# Side-chain replacements in a minibinder against a Pedobacter BON domain-containing protein

Target, a BON domain-containing protein from an unclassified Pedobacter, possibly one domain of it: MVIATTLFFVGCKPKDADLQAAIQTKEAAGITVAVAKGDVTLTGEVADDAAKAKAEEIAKAEKGVKSVINSLTIKQEKPVVIAEDQF

Starting design, a 94-residue minibinder: SSINYYAMLFMAELQENDAAEASIEAEAAKGSKKSKKKLKKVIAKNDKEVDKISDKGVKAINKGDEKAAKKAIQELSKVTIELKKEAMAIILAD

The site combined a patch of strand residues, including Ala34, Ala36, Asp39, Thr41 and Ile69, with the loop lysines Lys13, Lys37 and Lys66. From the binder's first helix, Met11 and Leu14 lay against the target's alanine patch, while Asp18 and Glu21 met target Lys13 and Lys37. From the second, Asp47, Asp51 and Asp55 formed salt bridges, Ser54 hydrogen-bonded to target Asp39, and Val58 and Ile61 covered target Ile69.

All structures and binding effects here are model predictions, not experimental findings. Each mutant was made from, and compared with, the best design so far, called the incumbent.

## A7Q+Q15F

A7Q+Q15F was predicted to be unfavorable for binding. In the first helix, Ala7 had grazed target Thr41, Ile69 and Ser71, and Gln15 had skirted the alanine patch. The mutant could not be placed reliably on the target. Either larger side chain may have crowded the interface.

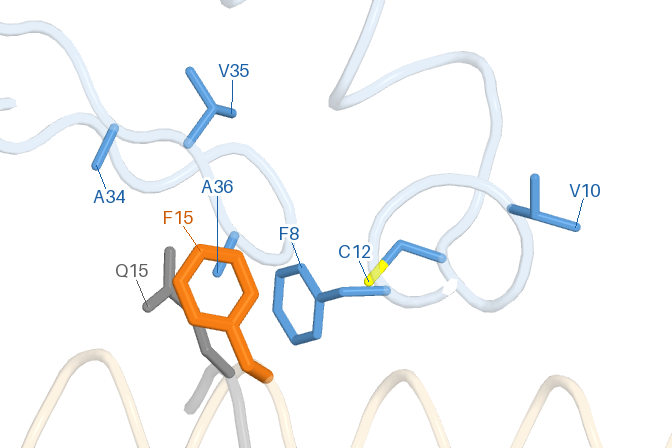
Q15F near target Phe8, Val10 and Ala34 to Ala36, with the old side chain gray, the new one orange and target residues blue. Dashes in these pictures mark polar contacts in a single prediction; the text goes by what most predictions agree on, which may be fewer bonds.

## M8P+A22T

Model output for M8P+A22T showed greatly improved binding to the target. Pro8 gave up methionine's faint contact with target Thr43, while Thr22 newly brushed target Gly11 and Lys13. Packing shifted elsewhere: binder Ile3 took over from Asn4 at target Ser71, Leu14 took over from Met11 at target Asp39, and Phe10 settled against target Ile69. Proline may have reseated the first helix, though neither replacement was tested alone. This mutant became the incumbent.

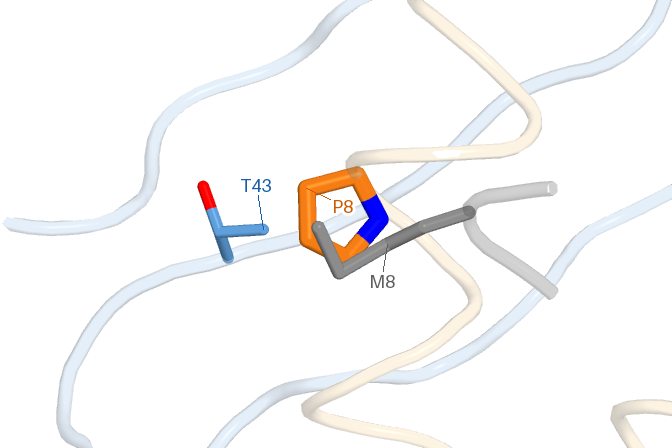
M8P beside target Thr43.

## I3M+D47E

With I3M+D47E introduced, what we saw was looser predicted binding. Met3 met target Ser71 more lightly than the branched isoleucine had, and binder Asn4 lost a hydrogen bond to that serine. Glu47 kept the salt bridge to target Lys37, which suggests that the cost arose near the binder's N-terminus.

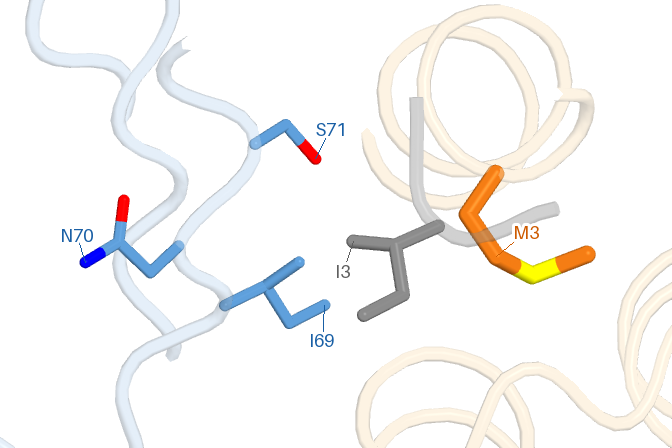
I3M beside target Ile69, Asn70 and Ser71.

## I3R+E16D

I3R+E16D was computed to be unfavorable for binding. Arg3 lay against target Ile69 and made a backbone hydrogen bond with target Ser71, while the shorter Asp16 lost a glancing contact with target Phe8. These contacts did not readily explain the decline.

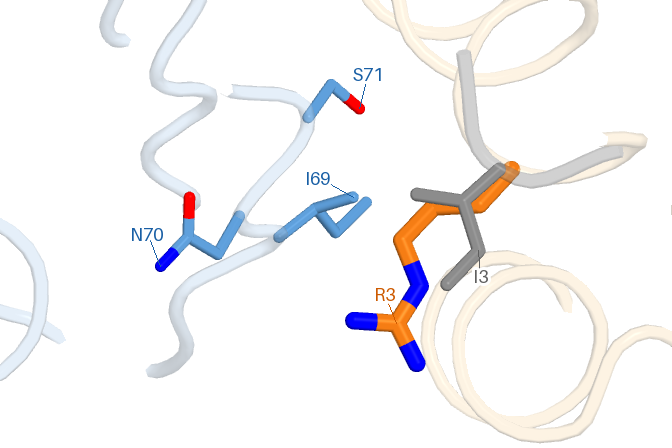
I3R beside target Ile69, Asn70 and Ser71.

## I3V+F10W

For I3V+F10W, the model returned essentially unaltered binding. The smaller Val3 only skimmed target Ser71, and Trp10, despite its larger ring, only skimmed target Ile69. Binder Asn17 also lost a hydrogen bond to target Lys37. These losses were apparently tolerated, but the incumbent stayed.

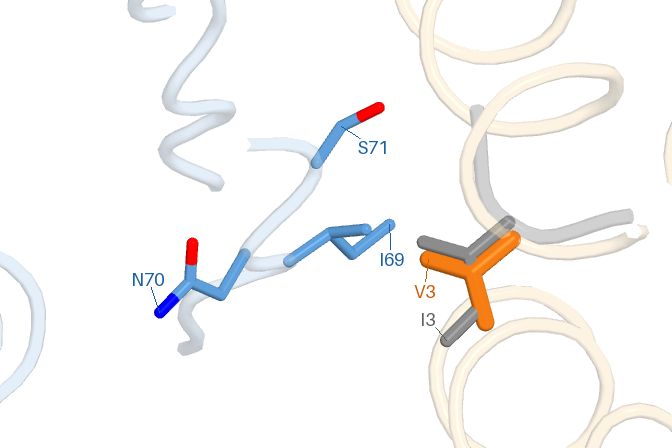
I3V beside target Ile69, Asn70 and Ser71.

## D18N+N62Q

Introducing D18N+N62Q left predicted binding about steady. Asn18 exchanged a salt bridge to target Lys37 for hydrogen bonds to both that lysine and target Asp16, so relief from the nearby like charge may have offset the lost ion pair. In the second helix, Gln62 still bonded to the backbone of target Val68 but no longer leaned on Ile69. Neither replacement was kept.

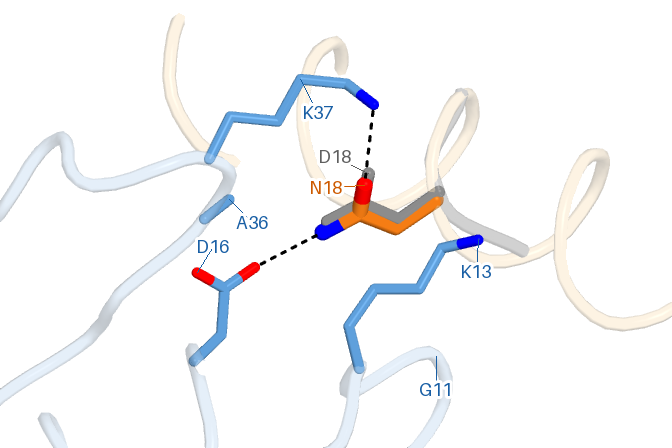
D18N among target Lys13, Asp16 and Lys37.

## A7H+T22L

A7H+T22L was predicted to be strongly unfavorable for binding. Binder Ala7 and Thr22 had made only light contacts, and their replacement left no trustworthy model of the complex. As with A7Q, position 7 may have lacked room: a light contact need not mean empty space.

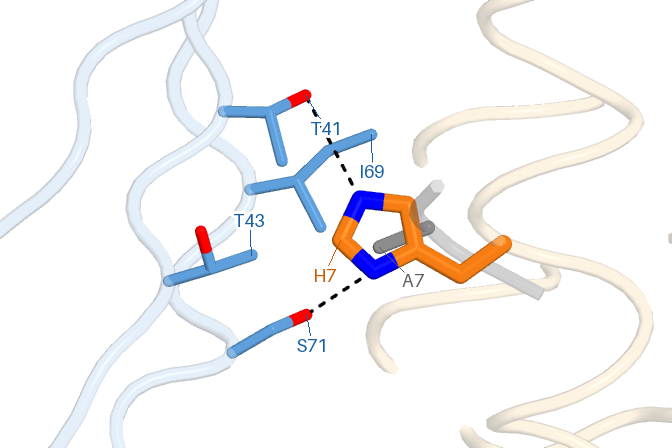
A7H facing target Thr41, Thr43, Ile69 and Ser71.

## M11N+V50T

Model output for M11N+V50T showed impaired binding. Asn11 gained a hydrogen bond to target Thr41 but lost methionine's reach to target Val35 and Ala36. Thr50, like valine, rested against target Lys37, while binder Ile3 slipped off target Ser71. The new polar bond perhaps failed to repay the lost nonpolar cover.

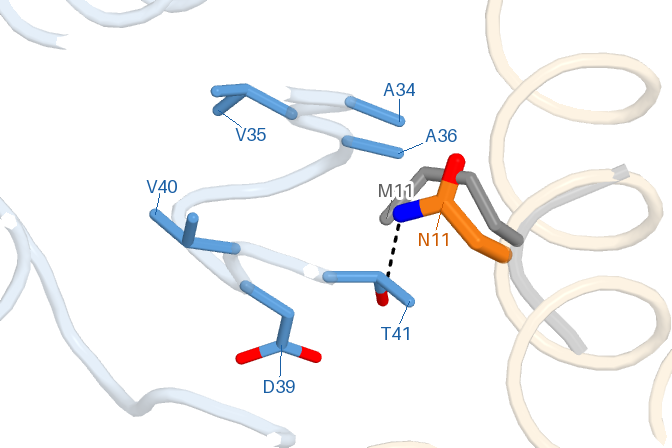
M11N over target Ala34, Val35, Ala36 and Thr41.

## Q15N+A19Y

With Q15N+A19Y in place, we saw much looser predicted binding. Binder Gln15 had bordered the alanine patch and Ala19 had grazed target Gly11, but the mutant had no dependable placement. Tyrosine may have crowded that loop, although the shortened amide could also have contributed.

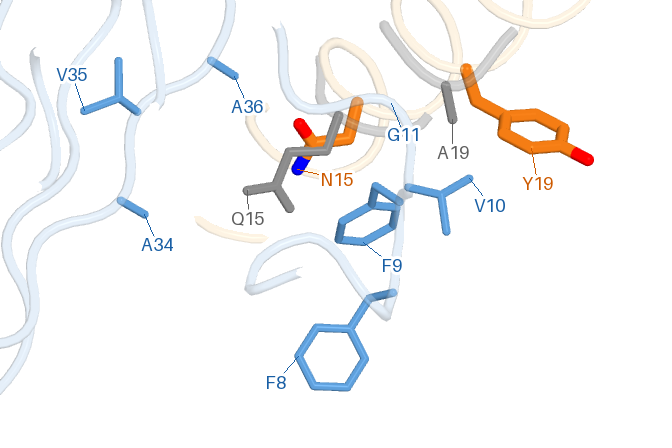
Q15N+A19Y near target Phe8 to Gly11 and Ala34 to Ala36.

## D18Q+E25T

D18Q+E25T was modelled as strongly unfavorable for binding. The first helix lost the salt bridges from Asp18 to target Lys37 and from Glu25 to target Lys13, and binder Phe10 and Met11 lost some packing. Since neutral Asn18 had been tolerated, glutamine's length or the loss of Glu25 seemed a likelier cause than neutralizing position 18 alone.

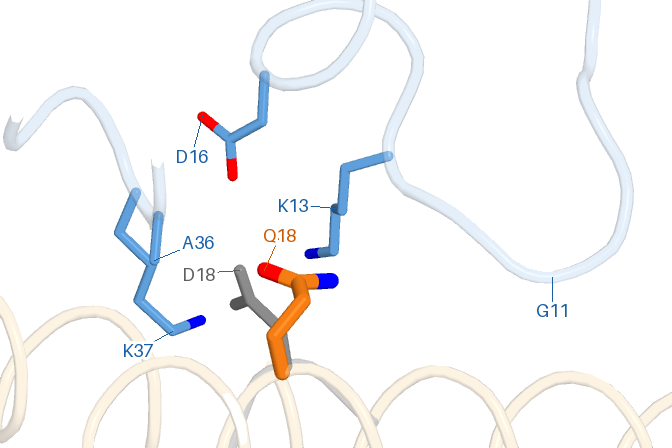
D18Q among target Lys13, Asp16 and Lys37.

## A7Y+S23L

For A7Y+S23L, the model returned severely impaired binding. No reliable complex emerged. Binder Ser23 had made no persistent target contact, so suspicion fell on the aromatic ring at position 7, where alanine had faced the target's strands.

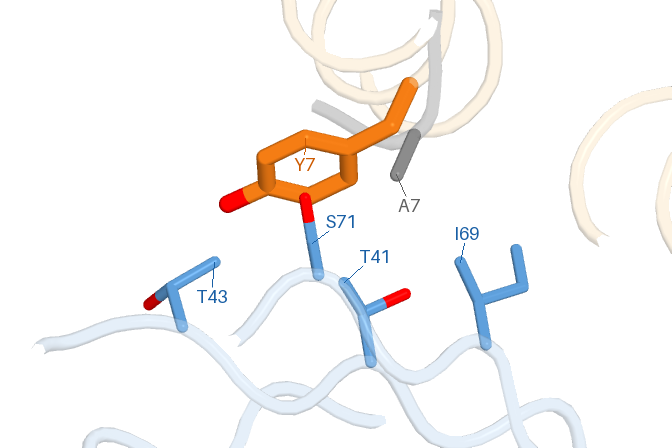
A7Y facing target Thr41, Thr43, Ile69 and Ser71.

## M11Q+L14F

Introducing M11Q+L14F gave much looser predicted binding. Binder Met11 and Leu14 had together covered target Ala34 to Ala36, and the mutant's position on the target was uncertain. A polar amide at 11, a rigid ring at 14, or both may have spoiled that fit.

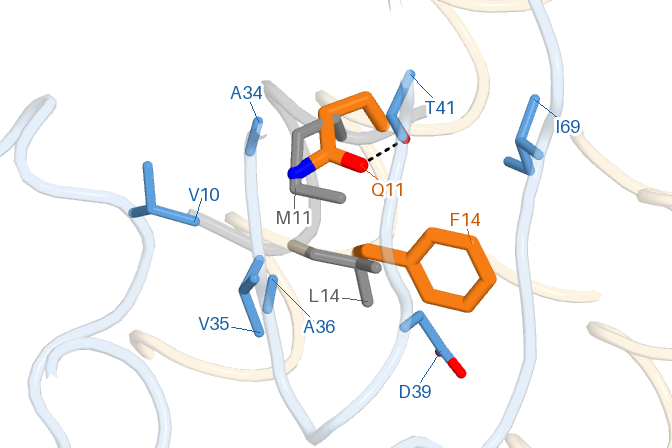
M11Q+L14F over target Ala34, Ala36, Asp39 and Thr41.

## P8K+V58A

P8K+V58A was predicted to be highly unfavorable for binding. In the second helix, Ala58 still reached target Ile69 but no longer Ser67. Binder Lys8 brushed target Thr43, while Glu21 and Glu25 lost their salt bridges to target Lys13. Such distant losses suggested a shifted first helix, whether from removing proline or from thinning the packing at 58.

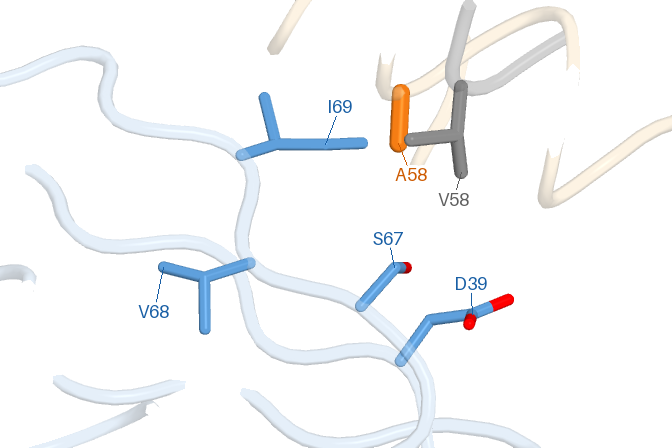
V58A beside target Asp39, Ser67, Val68 and Ile69.

## L14D+D55F

Model output for L14D+D55F showed greatly impaired binding. Asp14 gave up leucine's contact with target Ala36, touched Lys37 instead, and put its charge near target Asp39. Phe55 lost aspartate's faint contact with target Lys66. Aspartate may have been too short to offset repulsion with packing, or the acid at 55 may have mattered.

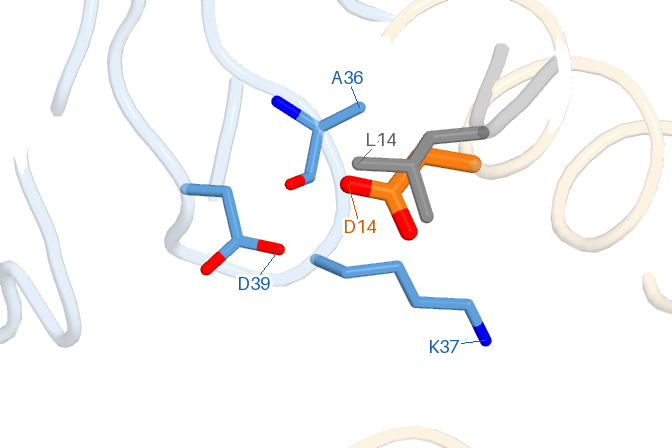
L14D beside target Ala36, Lys37 and Asp39.

## I3V+E21D

With I3V+E21D introduced, predicted binding was much looser. Val3 still rested on target Ser71, but Asp21 reached only target Lys37, whereas glutamate had also paired with Lys13. Because I3V had been tolerated alongside F10W, the shortened acid was the likelier cause.

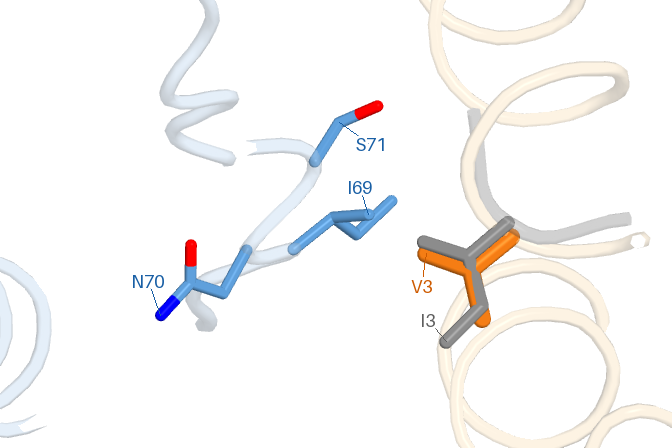
I3V near target Ile69, Asn70 and Ser71.

## A7E+D18Q

A7E+D18Q was computed to be strongly unfavorable for binding. The binder could not be positioned with confidence. The earlier D18Q mutant had lost the salt bridge to target Lys37 yet retained a defined complex, so enlarging binder Ala7 probably added to the damage.

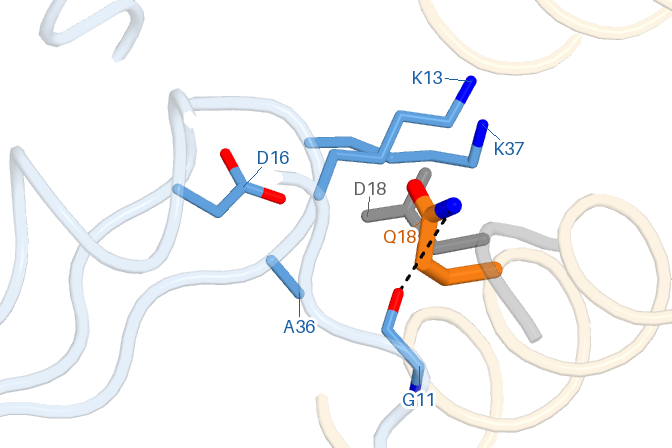
D18Q near target Gly11, Lys13, Asp16 and Lys37.

## D18T+D47N

For D18T+D47N, the model returned impaired binding. Thr18 lay against the target loop from Gly11 to Lys13 and no longer engaged Lys37, while Asn47 offered that lysine a hydrogen bond in place of a salt bridge. Withdrawing both charges from the same lysine plausibly weakened the attraction.

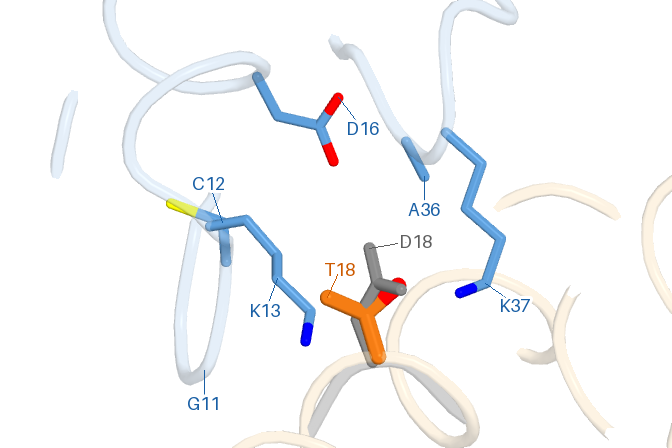
D18T among target Gly11, Cys12, Lys13 and Lys37.

## L14E+V50S

Introducing L14E+V50S gave tighter predicted binding. Glu14 lay along target Lys37 and Asp39, despite sharing the latter's charge, and Ser50 replaced valine's nonpolar contact with a hydrogen bond to Lys37. Binder Val58 gained contact with target Asp39, although Glu21 lost its bridge to target Lys37 and Ile3 and Met11 lost some packing. Glutamate's extra methylene may have allowed a fit that aspartate could not, but the serine could equally have contributed. This mutant became the incumbent.

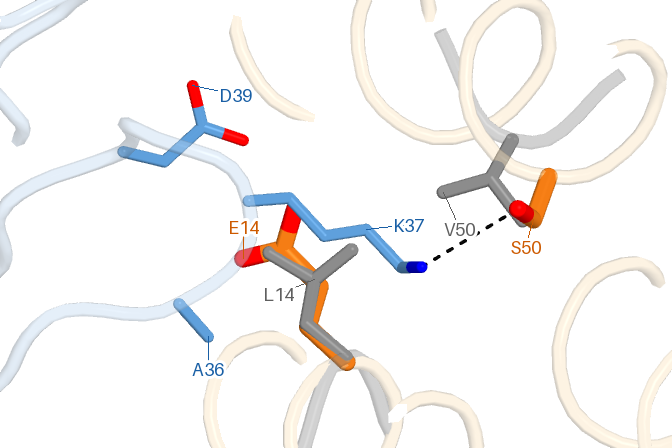
L14E+V50S around target Ala36, Lys37 and Asp39.

## F10I+M11L

F10I+M11L was predicted to be favorable for binding. Ile10 only grazed target Ile69, and Leu11 kept target Ala34 while releasing Val35 and Ala36. Binder Glu14 took up the contact with Ala36, and Glu25 lost its bridge to target Lys13. The contacts alone did not explain the gain, though compact aliphatic side chains may have seated the helix better. Both replacements were kept.

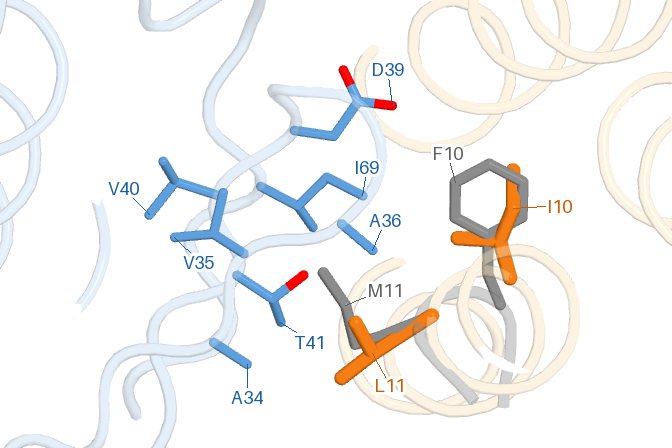
F10I+M11L near target Ala34, Ala36, Thr41 and Ile69.

## M8P+F10I+M11L+L14E+A22T+V50S

The best design overall carried these six replacements. It had a confidently modelled interface and was predicted to bind far better than the starting design.

Final sequence: SSINYYAPLILAEEQENDAAETSIEAEAAKGSKKSKKKLKKVIAKNDKESDKISDKGVKAINKGDEKAAKKAIQELSKVTIELKKEAMAIILAD

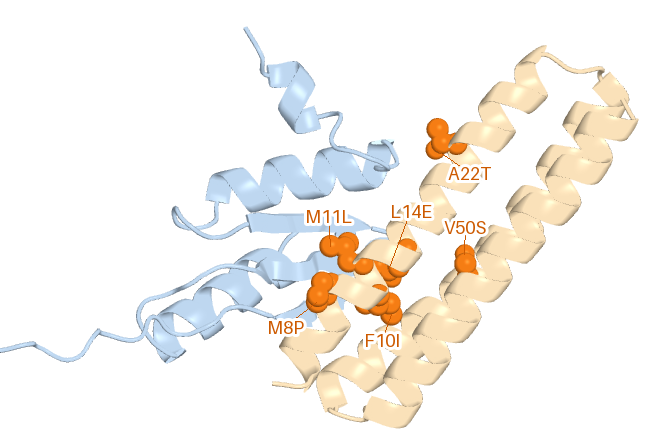
The final complex, with the target pale blue, the binder pale orange and side chains that differ from the start as orange spheres.

## What this target wants from a binder

The predictions favored acidic and polar side chains around target Lys13 and Lys37, supplied by binder Glu14, Asn17, Asp18, Glu21 and Ser50. Reach appeared to matter as well as charge: designs with glutamate at 14 or 21 fared better than those with aspartate, and asparagine was tolerated at 18.

Over the strands, the predictions favored aliphatic packing, with binder Leu11 on target Ala34 and binder Val58 and Ile61 on target Ile69. Hydrogen bonds from binder Asn4, Ser54 and Asn62 to target Ser71, Asp39 and the Val68 backbone, respectively, completed the interface, along with a salt bridge from binder Asp55 to target Lys66. Binder Pro8 and Thr22 were favored as a pair despite little direct contact.

Because replacements came in pairs, rules for single positions remain inferences. The predictions argued most consistently against enlarging binder Ala7, and also against polar amides at 11, aromatic bulk at 14, 15 or 19, trimming Val58, and removing several acids that face the target's lysines.